Scientist: The target is the bacterial LPS-assembly lipoprotein LptE: MKKALLTLTLLMLTSCGFHPVYGVNRYTQTGVEQYLEQIHIGNIKDQEGQFLRNELIDRFYRNNRPQNPQYTLSIDEINESQTSIDITEDADATRGQLKMNVRFILSDNSSKTELLSRELTSIASYNILTSEFTNRVSEQNARENLIRDIARQIELNIALYFKKNNS

The starting minibinder is: QYPYRKETRRYLFKELRDYAKDYFSEKELEKLFENFFAQIENNDYDDEEEYYYLAKDQAYLFKEFLDEIIESKKKKKKKKKQ

Co-folded model of the target and the binder:
Amino acid sequence: MKKALLTLTLLMLTSCGFHPVYGVNRYTQTGVEQYLEQIHIGNIKDQEGQFLRNELIDRFYRNNRPQNPQYTLSIDEINESQTSIDITEDADATRGQLKMNVRFILSDNSSKTELLSRELTSIASYNILTSEFTNRVSEQNARENLIRDIARQIELNIALYFKKNNS
Amino acid sequence: QYPYRKETRRYLFKELRDYAKDYFSEKELEKLFENFFAQIENNDYDDEEEYYYLAKDQAYLFKEFLDEIIESKKKKKKKKKQ
């Protein structure tokens, strides 16, 4: 009995937990689209917040906007920080790191209860170059990619919530 | 069934270490990994399945981050050979 349990545990570790890390995660489309369409996406502060909100609208409202949303997604102001982190063999070249931190709350509009609360982080790097113009373009590209990553993470968190609670 | 969170995290780090070992020392990679995963460890999760998929997604983002640095290192090696 104990040897059979140990063997089963070992099999579970090898088979259940193995998925390629390098694959694209497509979990967000499975069986929850009708719930995502029922989420009112609250206003988010600043231009970066509007960009994030637009990304979320594009992801959540594939068919229709909600007419009478059952849920509200509230997203706090985006926290952004920037540091130099790259270790380079060239004395003049380094990489910047742009980090975004976002907190969201998903609420049920009828019961007025919090369903899910998460804090998310995304980090990107970009080349720090001698041209100030090129650096600004690199930073903005990194910023936009981070916002797209945050939107994708929000969708994944919410999709997993609905999949678990409606299976 | 899904592994416990510590086992999932250890597995993901091992995969990323094996992927990036030619470009990063283990200590260097460990520090970056801890920084990249700090926030996901602070959230409250319902079960091990939810953690597994979210941690795996974060590992994918971390791999993309490492790829950007690796590409930068490759370009510098190319310039030095000229």

Every structure and binding outcome here is computed, not measured.

The first design makes E28D and D57N. What do those binder residues touch, and how does it fare?

Colleague: Glu28 in helix 2 grazes target Ile87, while Asp57 in helix 3 forms a salt bridge with target Arg152 and rests on Leu156. The design is disfavored by the calculation. Asn57 keeps the packing but loses the bridge, so the missing charge is the likely cost.

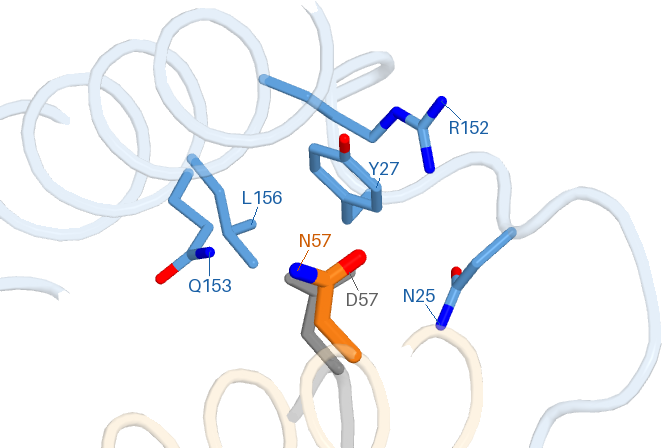
D57N near target Arg152 and Leu156, with the old side chain gray, the new orange and target residues blue. The close-ups each come from a single predicted structure, whose polar contacts are dashed; a bond that most other predictions lack is treated as absent in the text.

Scientist: What about L54R, I69V and K73R in helix 3?

Colleague: Leu54 lies against target Leu156, Asn157 and Leu160, Ile69 brushes Arg95 and Ser125, and Lys73 has no steady partner. Predicted binding is weaker. The binder shifts, with Arg54 on target Gln153 and Leu156 and Val69 on Asn127. Arginine may suit the leucine patch poorly.

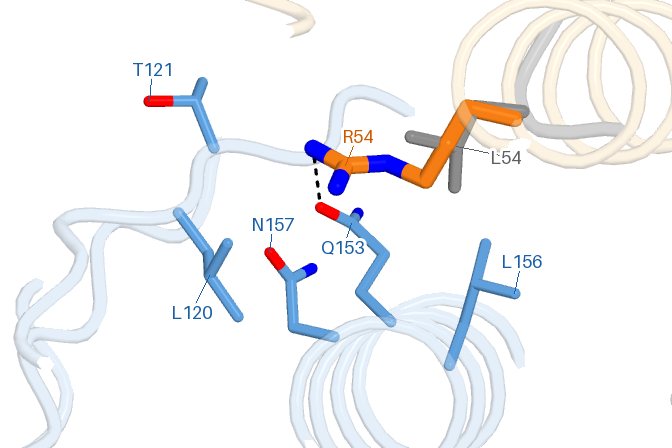
L54R near target Gln153 and Leu156, with the old binder laid onto the new pose.

Scientist: And L54T with L61E?

Colleague: Further along helix 3 from Leu54, Leu61 contacts target Asp149 and Gln153. This pair is strongly disfavored by the calculation. No reliable pose emerges, so repulsion from Asp149 and reduced hydrophobic packing are only guesses.

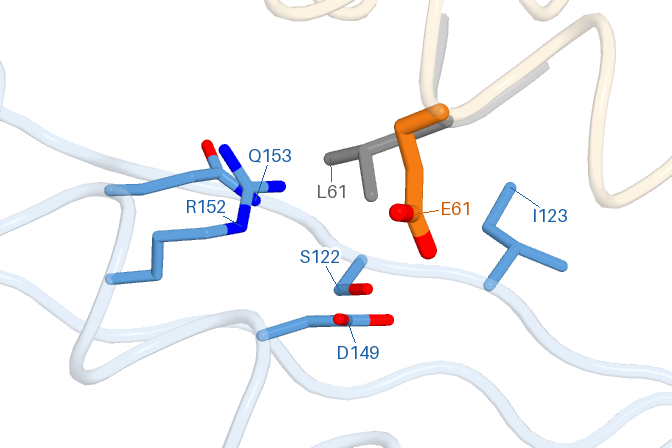
L61E laid onto the earlier pose, near target Asp149 and Gln153.

Scientist: How do Y11H and D44Q fare?

Colleague: Tyr11 in helix 1 has no stable contact, and the backbone of loop residue Asp44 hydrogen-bonds to target Arg118. The design is predicted to bind more weakly, leaving the start as the running best. The pose moves and Gln44 only skims target Ser117 and Arg118, suggesting a loosened loop.

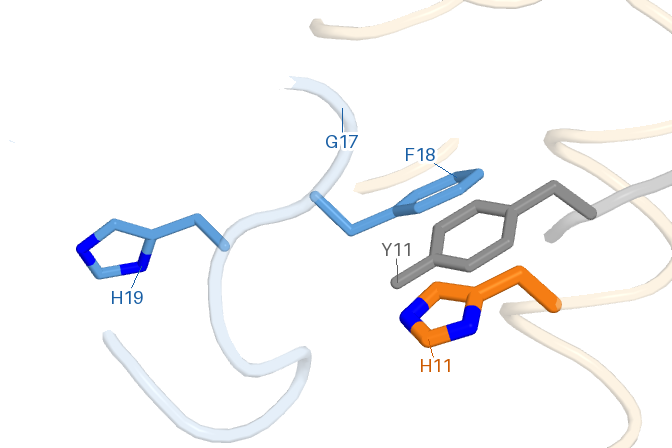
Y11H beside target Gly17, Phe18 and His19.

Scientist: What happens with N35E and E68D?

Colleague: Asn35 in helix 2 lightly touches target Lys99 and Ile123, and Glu68 in helix 3 hydrogen-bonds to target Ser125. The calculation favors this design, which becomes the running best. Glu35 now packs against Ile123, while Asp68 gives up the hydrogen bonds. Added packing and a negative charge near Lys99 may outweigh that loss, though neither change is isolated.

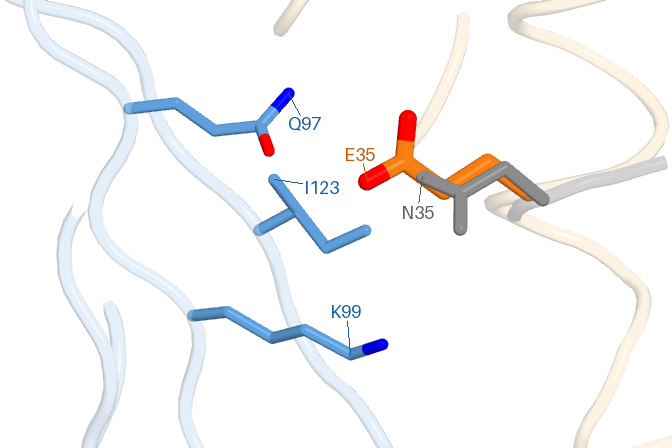
N35E beside target Gln97, Lys99 and Ile123.

Scientist: From there, what do E15H and D57E do?

Colleague: The backbone of Glu15 in helix 1 bonds to target Tyr22, and Asp57 pairs with target Arg152. Predicted binding is much weaker. In a shifted pose, His15 meets target Phe18 and binder Tyr60 leaves target Gly23. Glu57 keeps its bridge and packing, so the contacts don't readily explain so large a drop.

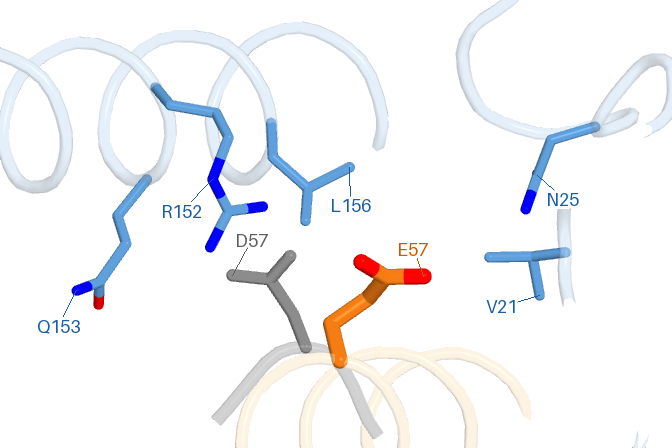
D57E beside target Arg152, Gln153 and Leu156.

Scientist: And Y45G, Y53I and F65Y together?

Colleague: Loop residue Tyr45 leans on target Arg118. In helix 3, Tyr53 touches target Tyr27 and Leu160, and Phe65 covers Ile85, Ile123, Ala124 and Ser125. The calculation heavily disfavors the combination. There is no trustworthy pose, but removing two aromatic rings plausibly costs too much packing.

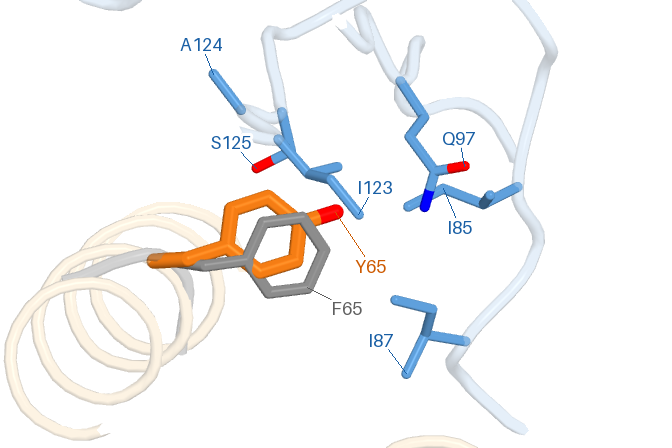
F65Y laid onto the earlier pose, near target Gln97 and Ile123.

Scientist: What about F65Y with L32M?

Colleague: Phe65 covers that same strand surface, while Leu32 in helix 2 has no regular target contact. This design is predicted to bind more tightly and becomes the running best. Tyr65 stays on target Ile123, Ala124 and Ser125 and adds a hydrogen bond to Gln97, while binder Glu49 gains one to target Tyr27. Met32 finds no partner, so the new hydroxyl is the likelier contributor. The previous design's trouble probably lies at positions 45 or 53.

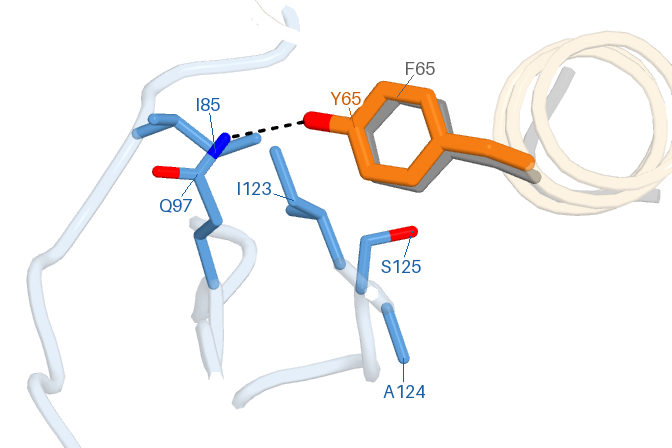
F65Y beside target Gln97, Ile123, Ala124 and Ser125.

Scientist: How about Y11E, Y53E and S72A?

Colleague: Tyr11 now rests on target Phe18, Tyr53 on Tyr27 and Leu160, and Ser72 in helix 3 on Arg95. Predicted binding is about the same, so the running best stays. Glu11 loses contact, Glu53 only grazes Leu160, and binder Glu49 loses its bond, while Ala72 still meets Arg95. These two rings seem dispensable here.

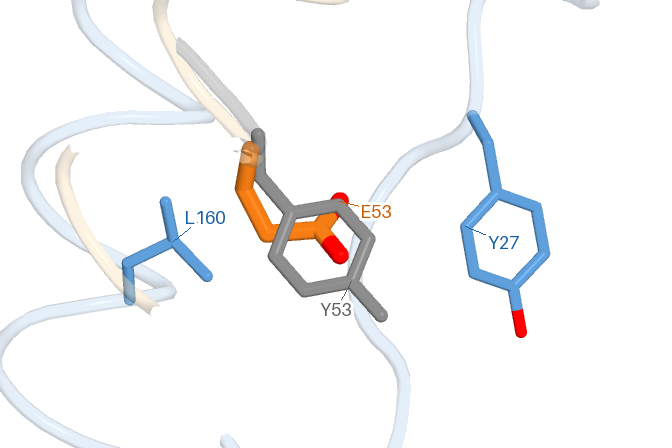
Y53E beside target Tyr27 and Leu160.

Scientist: And E7D with Y11F, both in helix 1?

Colleague: Glu7 has no lasting contact, and Tyr11 touches target Phe18. The prediction is essentially unchanged, and neither change is kept. Neither new residue engages the target, but binder Glu15 and Leu16 now reach Phe18, perhaps compensating.

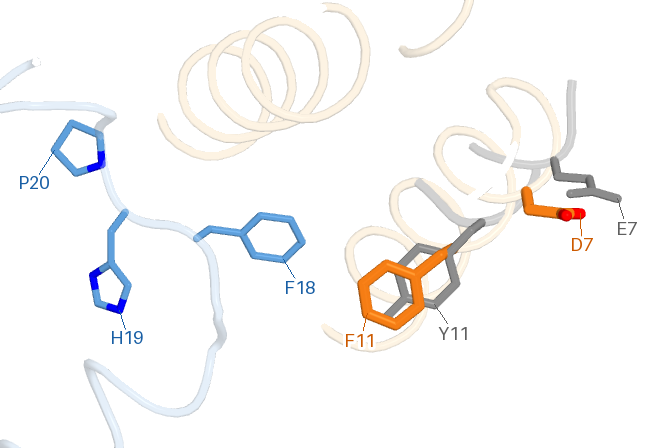
Y11F and E7D with target Phe18, His19 and Pro20.

Scientist: What follows from E35D, N43S and Y65F?

Colleague: Glu35 packs against target Ile123, and Tyr65 bonds to target Gln97. Loop residue Asn43 touches target Arg118 and hydrogen-bonds to the backbone of Glu119. The design is predicted to bind far more weakly. The shorter Asp35 and Ser43 hardly reach their partners, Phe65 lacks the Gln97 bond, and binder Asp44 loses its backbone bond. The losses probably add up.

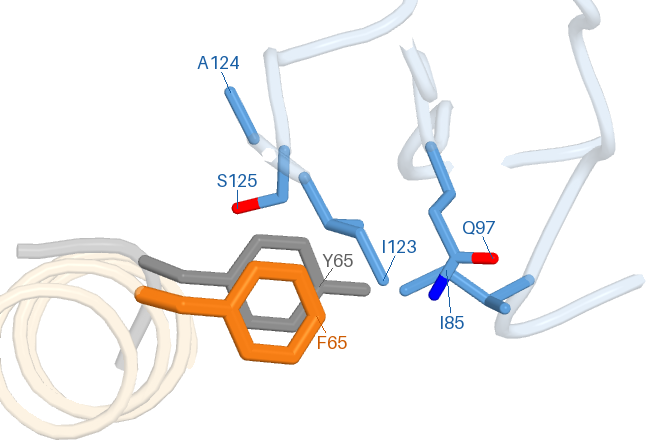
Y65F beside target Gln97, Ile123 and Ser125.

Scientist: What about Y11K, L61Q and S72A?

Colleague: Tyr11 meets target Phe18, Leu61 meets Asp149 and Gln153, and Ser72 meets Arg95. The design is favored by the calculation, and all three changes enter the running best. The pose shifts, Lys11 has no steady partner, Gln61 brushes target Asp149 and Arg152, and Ala72 stays on Arg95. The contacts don't explain the gain, although neutral, polar glutamine may suit those charged neighbors better than leucine or glutamate does.

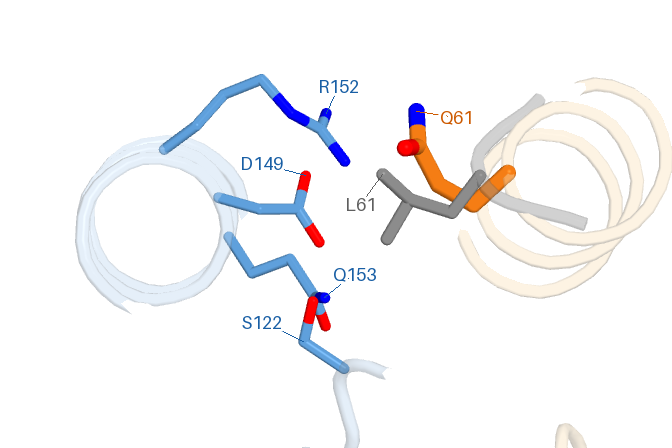
L61Q beside target Asp149, Arg152 and Gln153.

Scientist: How do F36Q and N43M compare with that?

Colleague: Phe36 in helix 2 sits on target Ile123, and Asn43 holds the target's Glu119 backbone. The calculation strongly disfavors the pair. The binder moves, and Gln36 scarcely reaches Ile123. Met43 touches target Arg118 but cannot replace the amide's hydrogen bond, and binder Asp44 loses its bond too. Either change could be responsible.

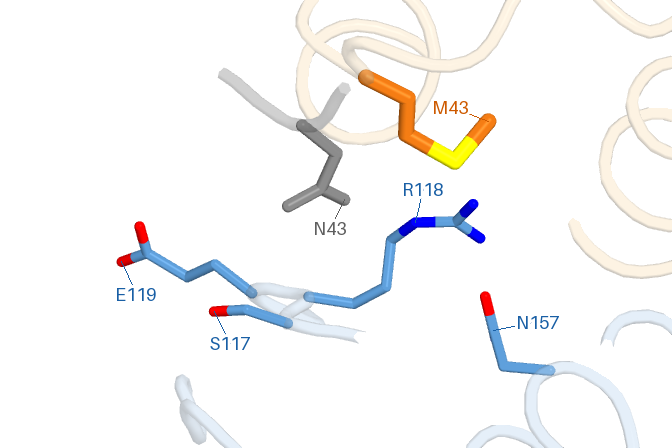
N43M beside target Arg118 and Glu119.

Scientist: And L12V with S25K?

Colleague: Neither Leu12 in helix 1 nor loop residue Ser25 consistently touches the target. Predicted binding is weaker. Their replacements make no steady contact either, and binder Lys76 gains one with target Thr88, so the interface offers no clear explanation.

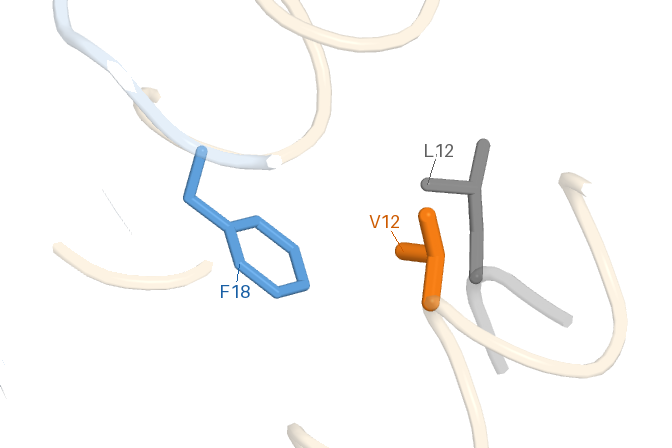
L12V with target Phe18.

Scientist: What do A38S, N43M and Y60E give?

Colleague: Ala38 in helix 2 has no stable partner, Asn43 bonds to target Glu119, and Tyr60 in helix 3 rests on target Met12. This design is predicted to bind much more weakly. Met43 keeps only its packing on target Arg118, and Glu60 disengages. As the pose shifts, binder Asp44 loses its bond and Asp47 its salt bridge to target Lys164. The loop again looks sensitive, though Y60E may contribute.

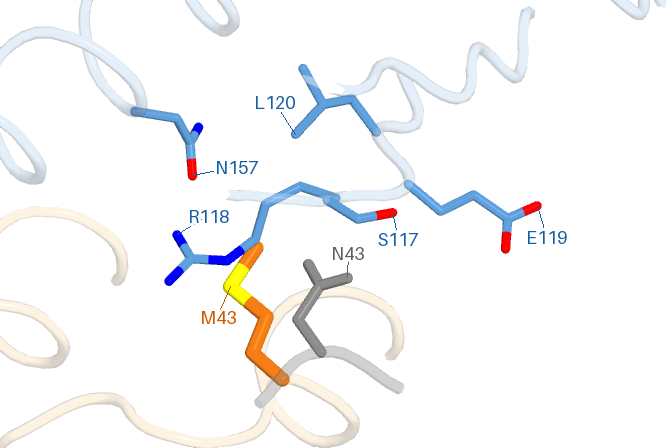
N43M among target Arg118, Glu119 and Leu120.

Scientist: How about D47E, E50D and K73P?

Colleague: Loop residue Asp47 pairs with target Lys164. In helix 3, Glu50 pairs with target Arg118, and Lys73 touches target Ile87 and bonds to its backbone. The set is strongly disfavored by the calculation. In the altered pose, Glu47 keeps its bridge, Asp50 loses Arg118, and Pro73 loses Ile87. Aspartate may be too short, and proline may distort the helix.

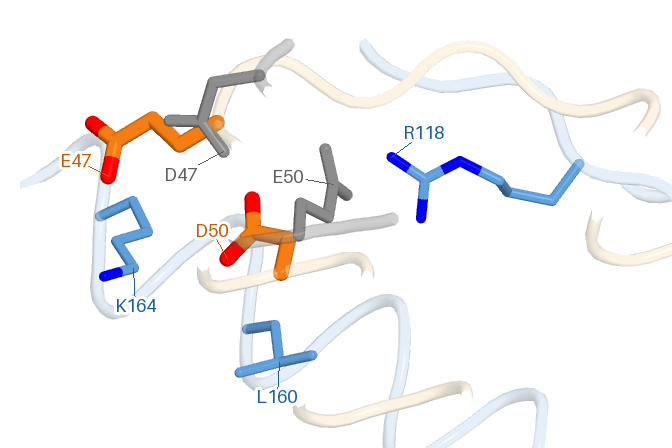
E50D and D47E with target Arg118, Leu160 and Lys164.

Scientist: And L16V, K63E and Y65S?

Colleague: Leu16 in helix 1 and Lys63 in helix 3 lack steady contacts, whereas Tyr65 bonds to target Gln97 and covers Ile123 through Ser125. Predicted binding is far weaker. Ser65 retains only Ile123, the binder shifts, and its Glu35 loses a salt bridge to target Lys99. A hydroxyl without the ring probably lacks the necessary reach and bulk.

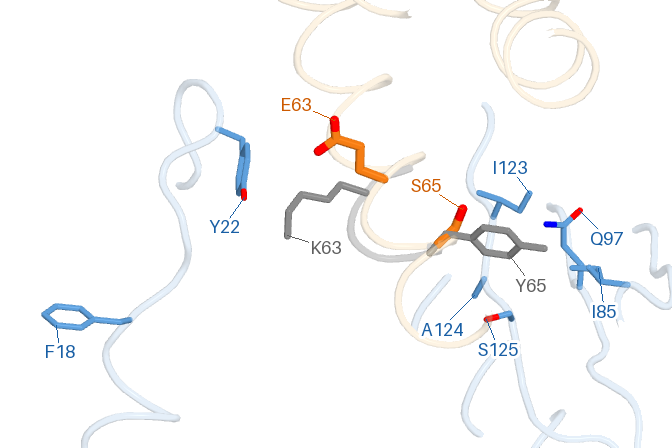
Y65S and K63E with target Tyr22, Gln97 and Ile123.

Scientist: Which design is best overall?

Colleague: The one carrying Y11K, L32M, N35E, L61Q, F65Y, E68D and S72A. Its interface is confidently modelled, and it is predicted to bind far more tightly than the start.

Its sequence is: QYPYRKETRRKLFKELRDYAKDYFSEKELEKMFEEFFAQIENNDYDDEEEYYYLAKDQAYQFKEYLDDIIEAKKKKKKKKKQ

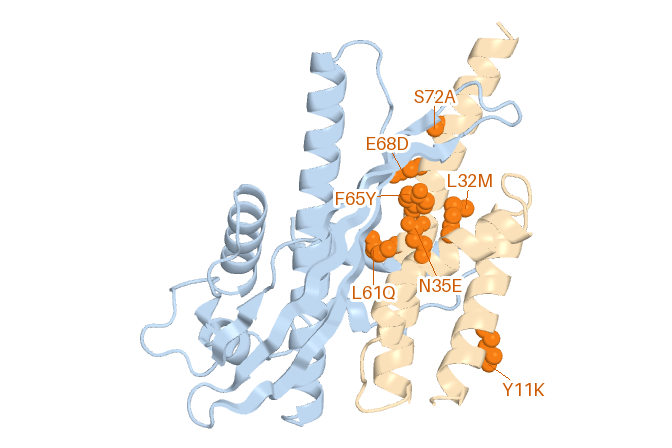
The final complex, with the target pale blue, the binder pale orange and changed side chains as orange spheres.

Scientist: So what does LptE want from a binder?

Colleague: Because the changes come in groups, individual roles are inferences. Along the target's strands, the predictions favor binder Tyr65, with its ring on Ile123 through Ser125 and its hydroxyl at Gln97. Binder Phe36 and Glu35 add packing on target Ile123, and the acid also pairs with Lys99. In the binder's loop, they favor Asn43 bonding to the target's Glu119 backbone, with Asp44 held against Arg118.

In helix 3, they favor hydrophobic Leu54 on target Leu156 and Leu160, Glu50 and Asp57 paired with target Arg118 and Arg152, and neutral Gln61 near target Asp149. Binder position 11 accepts varied side chains. The predictions argue against replacing Asn43 or Leu54, removing the ring at 65, placing an acid at 61 or putting proline at 73. Even swaps between aspartate and glutamate at 50 and 57 call for caution, since length may matter as well as charge.